Designing a nanobody against the protein Q9YBD5

The target is the protein with UniProt accession Q9YBD5: MEGEGLLVRKIRSGVVIDHIPPGRAFTMLKALGLLPPRGYRWRIAVVINAESSKLGRKDILKIEGYKPRQRDLEVLGIIAPGATFNVIEDYKVVEKVKLKLPEESQGVLRCPNPTCITRKEREKAVSKMVLVSQDPPAYRCVYCGTTVMGDEIHDLISP

The starting nanobody, numbered sequentially rather than by an antibody scheme, is: EVQLVESGGGVVQPGGSLRLSCAASGFTFSEYAMSWVRQAPGKGPEWVSSIYSSGGRTLYADSVKGRFTISRDNSKNTLYLQMNSLRPEDTALYYCAKDFYSWEKFDYSSQGTLVTVSS

In silico complex, binder last:
């Protein structure tokens, strides 16, 4: 049943992300480029710390009229693996995807090493990070070997 | 509009200490990693230190490890750099930057804060 508790009304079209681990909804907005001030152009509903039979507690994100790019599914999977991504058209779920950690990320996760070849714009090297652990999540840069894990990964998402 | 205002610089003798501050506004500070960058007269920018958005992990240039400590207070939208055991080669204009430092992405939109270390 949609709209339980403090949830907002159904959206006609856009994206609903459900089963977000508590505390990650704003990280998702940042990664999609939708935090204020840019996010002011979008009708966005954020539900924080709702009850969840699946997780105990969850965040929910509704973005009206948003059409996600292929890259956005990768980004969201990095932030909230296991969350449910719903595409809405004409008030109906037309696509449902369980988000997961990508096995590799090219151009999405940046390497934090300031001396990495991928941080040198002149070199034109695109970052490539490979998954080396699911739990805790961890990625390794293929160029310099730097490994990042846990919540630190979220800081590395390219805008 | 992103605004970063540095303060806390000054003139100090070798071996002395200073604490720099960076007041941030116009963006959601707690969601971004932050960096300190310095520029000595006549030289290009040099990365000094970075801190992850949570404040849990820090990175330092080899030249400052053990002497400088980066920190942040997300409730005050403020970034700090505690500089101890200062040396003449630390003399520079210090800037804070949103996100991790990239030498090609550094934007000198702020004025920085000047640190002069001399006897």
């Amino acid at each position: 049943m949609e709209g339980e508790g403090l949830l907002v009304r159904k959206i006609r079209s856009g994206v609903v992300i459900d089963h977000i681990p508590p505390g990650r909804a704003f990280t998702m907005l940042k990664a999609l480029g939708l935090l204020p001030p840019r996010g002011y152009r979008w009708r966005i509903a954020v539900v924080i710390n709702a009850e969840s039979s699946k997780l105990g507690r969850k965040d929910i994100l509704k973005i009206e009229g948003y059409k996600p790019r292929q890259r956005d599914l990768e980004v969201l999977g990095i932030i909230a693996p296991g969350a449910t991504f719903n595409v809405i058209e004409d008030y109906k779920v037309v696509e449902k995807v369980k988000l997961k950690l990508p096995e590799e990320s090219q151009g999405v996760l940046r390497c934090p090493n300031p001396t990495c070849i991928t941080r040198k714009e002149r070199e034109k090297a695109v970052s490539k990070m490979v998954l080396v652990s699911q739990d805790p999540p961890a990625y390794r840069c293929v160029y310099c070997g730097t490994t990042v894990m846990g919540d630190e990964i979220h800081d590395l998402i390219s805008p | 509009e992103v605004q970063l205002v540095e303060s806390g610089g000054g003139v100090v003798q070798p071996g002395g200490s200073l604490r720099l501050s960076c007041a941030a506004s116009g963006f959601t500070f707690s969601e971004y990693a932050m960096s300190w960058v310095r520029q000595a007269p006549g030289k290009g920018p040099e990365w000094v230190s970075s801190i992850y958005s949570s404040g849990g992990r820090t990175l330092y240039a080899d030249s400052v490890k053990g002497r400088f400590t980066i920190s942040r207070d997300n409730s005050k939208n403020t970034l700090y750099l505690q500089m101890n055991s200062l040396r003449p080669e630390d003399t520079a204009l210090y800037y804070c930057a949103k996100d991790f430092y990239s030498w090609e992405k550094f934007d000198y939109s702020s004025q920085g804060t000047l640190v002069t270390v001399s006897s």

All structures and changes in binding described here come from computational prediction, not from laboratory measurement.

Trial 1 makes two edits to the binder, Y to N at position 52 and S to N at position 53. In the starting design, our first parent, Y52 rests against target E152 and D155, while S53 hydrogen bonds to D155 through both backbone and side chain. Predicted affinity falls sharply, and the edits are dropped. The variant cannot be placed reliably on the target. Asparagine probably replaces either the broad ring or the compact hydroxyl poorly, but the trial cannot tell us which.

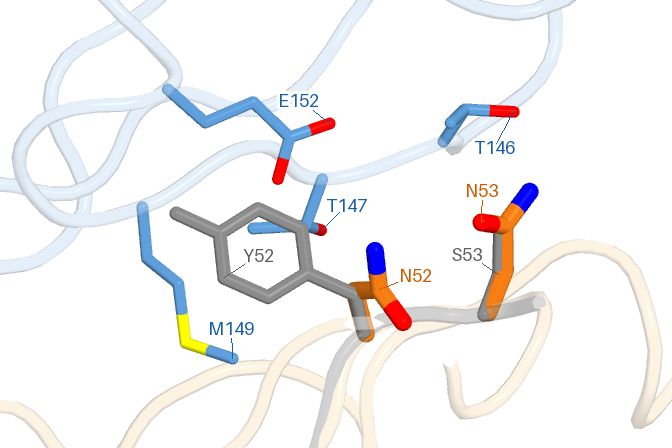
Y to N at position 52 and S to N at position 53, with the parent overlaid on the variant's pose, old side chains in gray, new ones in orange, and target T146, T147, M149 and E152 in blue. The close-ups each come from a single predicted structure, whose polar contacts are dashed; some don't hold up in repeat predictions, and the text doesn't count them.

Trial 2 changes E to D at position 31. Binder E31 lies against target K30 and L35 and forms a backbone hydrogen bond to K30. The prediction is essentially level, so the parent stays. D31 keeps the backbone bond but loses the packing, as might be expected of a shorter side chain. Elsewhere, binder Y101 gains a hydrogen bond to the backbone of target L156, which may offset the loss.

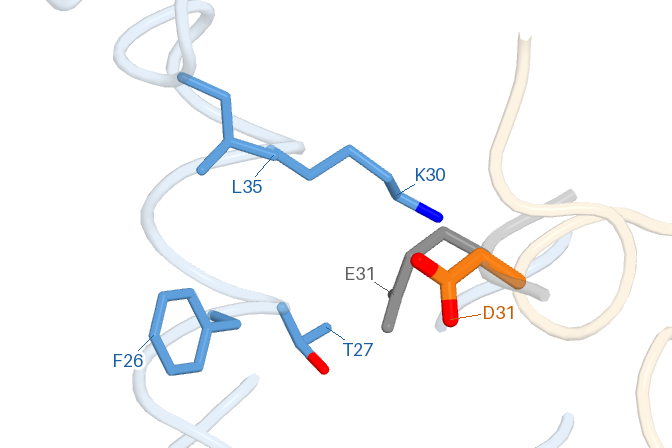
E to D at position 31, beside target F26, T27, K30 and L35.

Trial 3 combines D to S at position 99 with K to H at position 105. Binder D99 forms a salt bridge with target R110, whereas K105 has no consistent partner. The variant is a far poorer predicted binder and is set aside. No dependable bound arrangement emerges. Losing the charge pair is one possible cause, although either residue could also help to shape the binder's third binding loop.

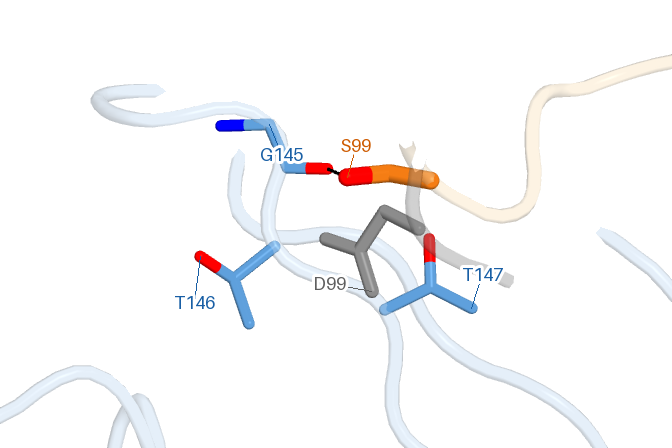
D to S at position 99, with the parent overlaid on the variant's pose, near target G145, T146 and T147.

Trial 4 brings T to I at position 28 and S to V at position 102. Binder T28 sits against target L35, and S102 only grazes target R119. The pair comes out ahead in the prediction and becomes the parent. Each new residue has the same contact as the one it replaces. Isoleucine plausibly suits the nonpolar L35 better than threonine does, but the two edits are not separated here.

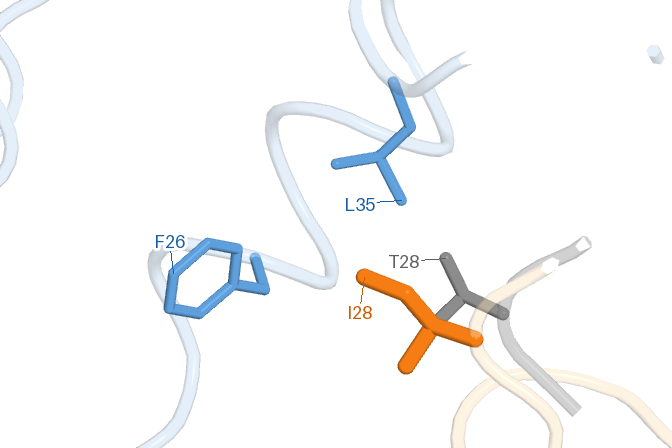
T to I at position 28, beside target F26 and L35.

Trial 5 changes E to Y at position 31, A to N at position 33 and Y to D at position 101. In this parent, E31 touches target F26, hydrogen bonds to T27 and keeps its backbone bond to K30. Binder A33 meets target D155, and the backbone of Y101 bonds to target R119. The variant is far inferior by the score and is discarded. Its position on the target is too uncertain to interpret. Crowding at 31 or 33, or a charge in place of the ring at 101, could each be responsible.

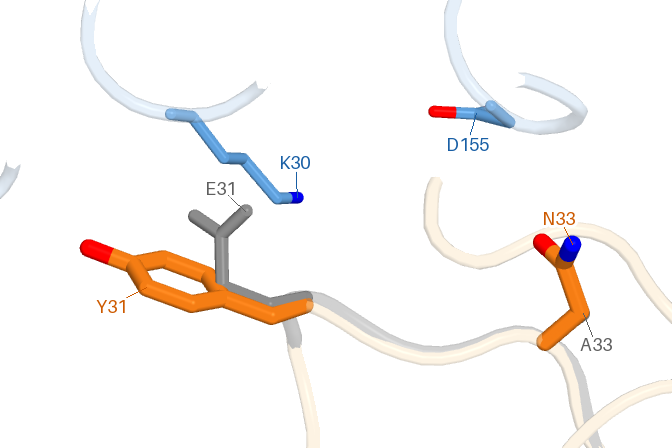
E to Y at position 31 and A to N at position 33, with the parent overlaid on the variant's pose, near target K30 and D155.

Trial 6 pairs E to D at position 31 with V to S at position 102. Binder E31 engages target F26, T27 and K30, while V102 brushes R119. This design is predicted to bind much worse, and the parent stands. There is no trustworthy pose to examine. Aspartate may be too short to reach T27, yet the variant differs from the harmless one in trial 2 only by having I28. The cost of an edit seems to depend on its neighbors.

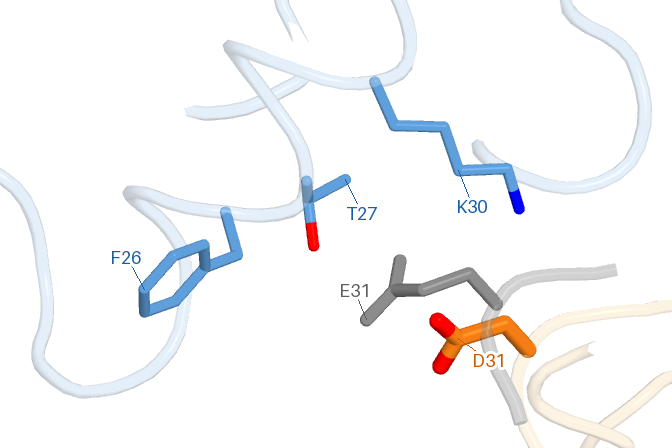
E to D at position 31, shown with target F26, T27 and K30.

Trial 7 makes a single edit, V to A at position 102, where valine has only a glancing contact with target R119. Predicted affinity hardly moves, and V102 is retained. A102 has no lasting contact, but the interface shifts around it. Binder Y52 gains target V148, R57 bonds to the backbone of T147, and F100 reaches P112. Meanwhile, binder D99 loses its salt bridge to R110, and Y101 and E104 lose their hydrogen bonds to target R119 and E121. These gains and losses appear to cancel.

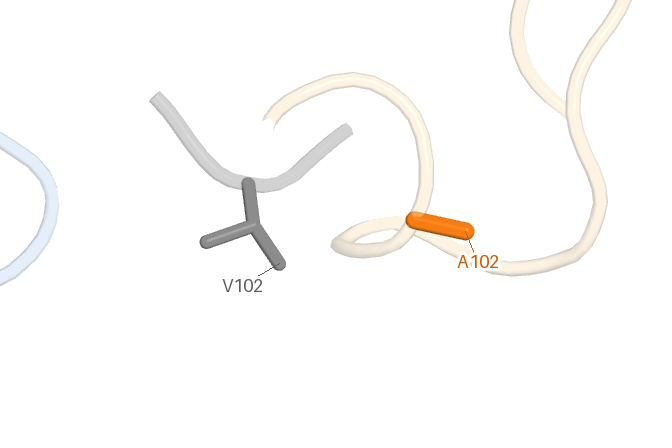
V to A at position 102, with the parent overlaid on the variant's pose and no target residue near enough to draw.

Trial 8 changes I to T at position 28, Y to K at position 52, R to H at position 57 and E to H at position 104. Binder I28 touches target L35, Y52 lies against E152 and D155, and R57 forms a salt bridge with E152. Binder E104 bonds to the backbone of target E121, close to that residue's like charge. The variant comes out far behind in the prediction and is not kept. It finds no reliable placement. Removing both the ring and the arginine around E152 is a plausible cause, though no single edit can be blamed.

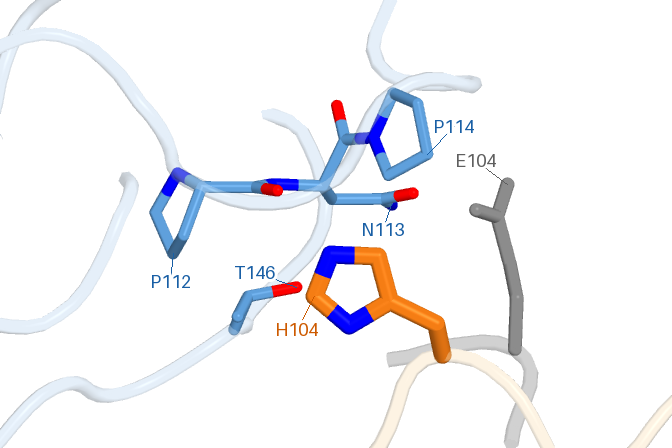
E to H at position 104, with the parent overlaid on the variant's pose, near target P112, N113, P114 and T146.

Trial 9 changes I to W at position 28, V to S at position 102, D to S at position 107 and Y to R at position 108. Binder I28 contacts target L35, V102 skims R119, and the other two make no regular contact. Predicted affinity rises greatly, and all four edits enter the parent. W28 now covers target F26 as well as L35, while positions 102, 107 and 108 have no stable partners. Binder E31, Y52 and F100 add packing against target T27, V148 and P112, respectively. The bonds from D99, Y101 and E104 that vanish in trial 7 vanish here too, so the D99 salt bridge looks dispensable. A large indole on a nonpolar patch is an attractive explanation for the gain, but the other edits may contribute.

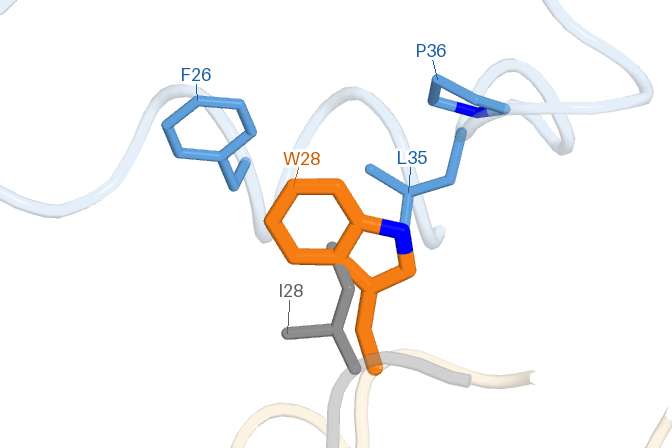
I to W at position 28, beside target F26, L35 and P36.

Trial 10 tests W to H at position 28 with K to H at position 105. Binder W28 spans target F26 and L35, and K105 only just reaches E121. The result is a poorer predicted binder, so the parent is unchanged. H28 keeps L35 but loses F26, and H105 remains marginal. This supports, without proving, the idea that the patch prefers a larger, less polar ring.

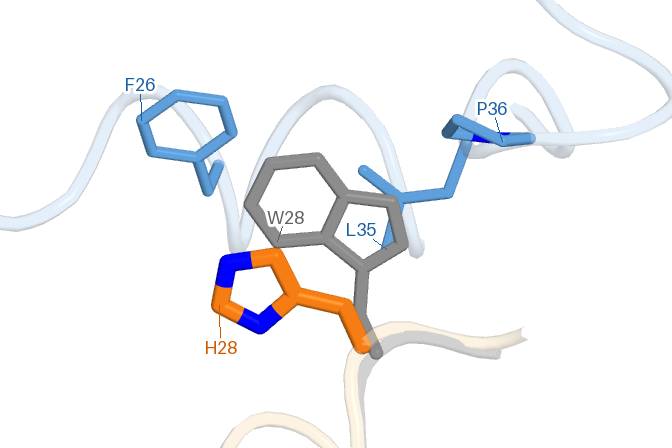
W to H at position 28, beside target F26, L35 and P36.

Trial 11 changes F to H at position 106, a binder residue with no persistent target contact. The variant is slightly superior by the score and is carried forward. H106 has no such contact either, so the contacts do not explain this small gain.

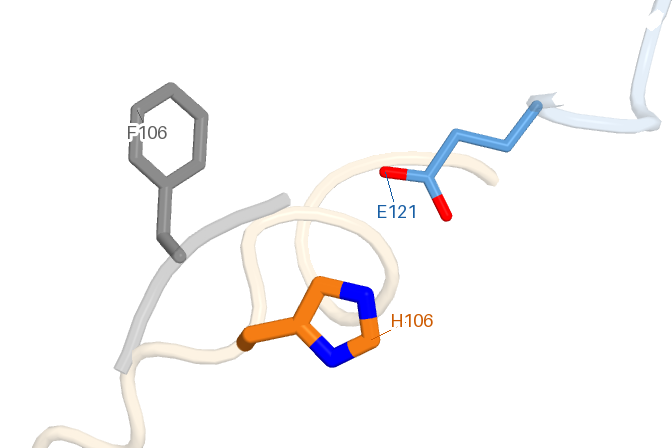
F to H at position 106, shown with target E121.

Trial 12 combines F to Y at position 27 with L to M at position 59. Binder F27 has no steady partner on the target, and L59 leans on target P112. The design is predicted to bind better and becomes the parent. Y27 still lacks a partner, and M59 still meets P112. Flexible methionine may fit the proline ring more closely, though an indirect effect of Y27 on its loop is also possible.

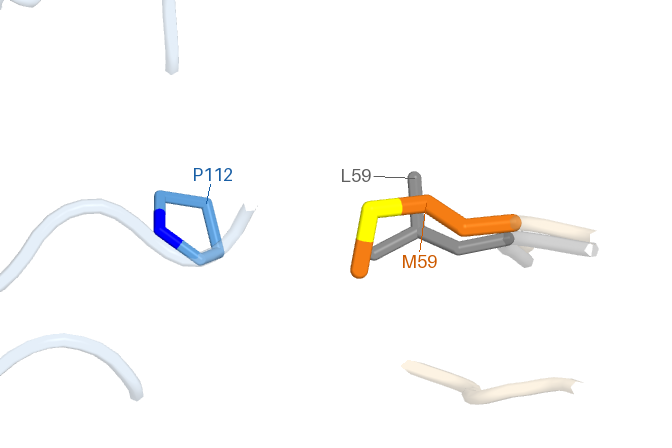
L to M at position 59, beside target P112.

Trial 13 changes Y to N at position 32 and F to Y at position 100. Binder Y32 lies along target K30. F100 contacts target P112 and D155, and its backbone bonds to R119. Predicted affinity falls steeply, and neither edit is kept. The binding geometry becomes uncertain. Asparagine may leave the lysine's carbon chain uncovered, or the added hydroxyl at 100 may lack room.

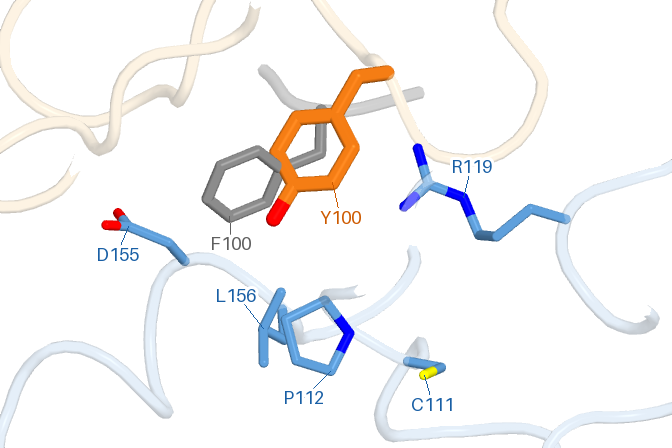
F to Y at position 100, among target C111, P112, R119, D155 and L156.

Trial 14 brings G to S at position 55 and S to D at position 107. Neither old residue consistently touches the target. The variant comes out slightly behind in the prediction, leaving the parent in place. S55 now touches and hydrogen bonds to target E152, and the backbone of binder A33 bonds to D155. However, binder R57 loses its packing on E152, as does E31 on T27. New hydrogen bonds may fail to repay displaced packing, and the charge at 107 may also matter.

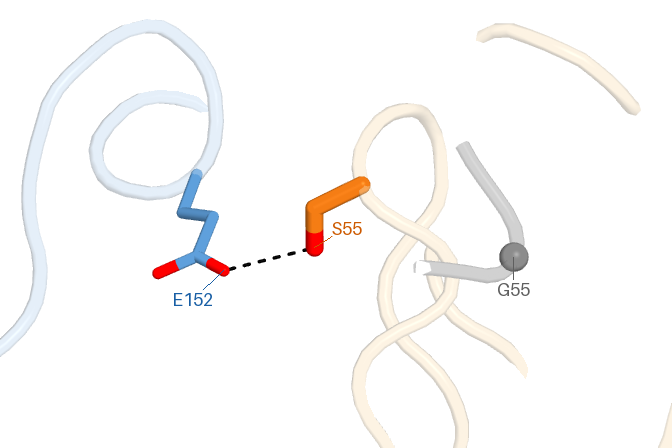
G to S at position 55, with the parent overlaid on the variant's pose, beside target E152.

Trial 15 changes Y to F at position 27, M to L at position 59 and S to D at position 107. Of these binder residues, only M59 has a steady contact, with target P112. The variant is inferior by the score and is dropped. L59 scarcely reaches P112, positions 27 and 107 remain without partners, and binder F100 gains target L156. The looser fit at P112 is consistent with a benefit from methionine, although that edit is never tested alone.

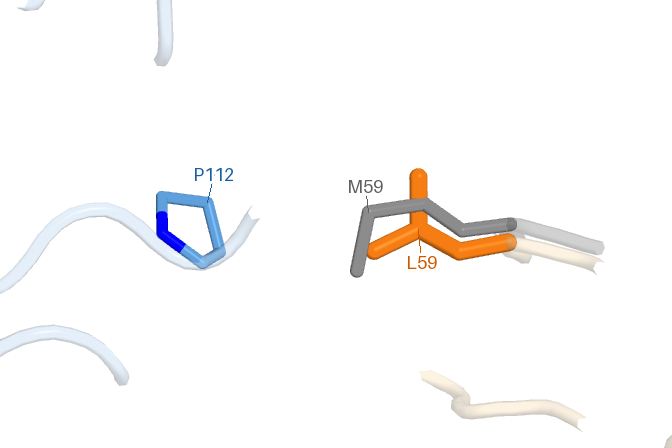
M to L at position 59, beside target P112.

The best design overall is the one from trial 12, a far better predicted binder than the start. It carries Y27, W28, M59, H106, S107 and R108, and its interface is modelled with confidence.

Its sequence is: EVQLVESGGGVVQPGGSLRLSCAASGYWFSEYAMSWVRQAPGKGPEWVSSIYSSGGRTMYADSVKGRFTISRDNSKNTLYLQMNSLRPEDTALYYCAKDFYSWEKHSRSSQGTLVTVSS

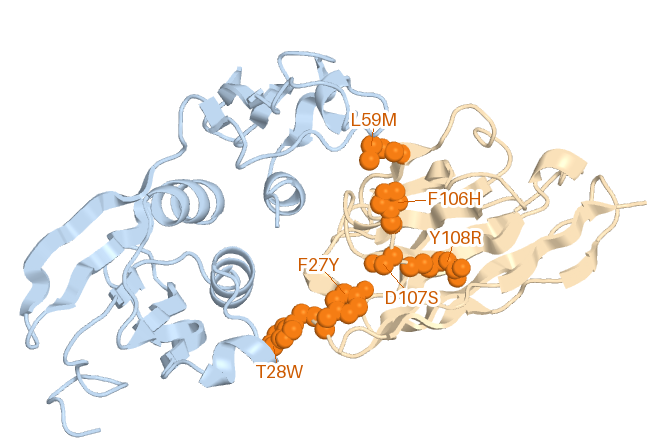
The whole final complex, with the target in pale blue, the binder in pale orange and the side chains that differ from the start as orange spheres.

For this target, the predictions favor a large aromatic side chain at binder position 28, where tryptophan covers target F26, L35 and P36. Nearby, they favor keeping E31, which is long enough to hydrogen bond to target T27, and the ring of Y32 against K30. The target's P112 and P114 take nonpolar partners, with binder M59 and F100 on the first and W47 on the second.

Around the acidic target residues E152 and D155, the favored binder has an aromatic Y52, a small hydrogen-bonding S53, a positive R57 and a compact A33. The basic target residues R110 and R119 are met by the ring of binder Y101 and by salt bridges from E104. Most of these preferences are inferred from grouped edits or from the final model, and Y27, H106, S107 and R108 are retained without any direct contact to explain them.

The predictions argue against shrinking W28, or trading the rings at 32, 52 and 101 for polar or charged side chains, since every variant that includes such an edit falls behind. They also favor preserving existing packing over adding hydrogen bonds at its expense.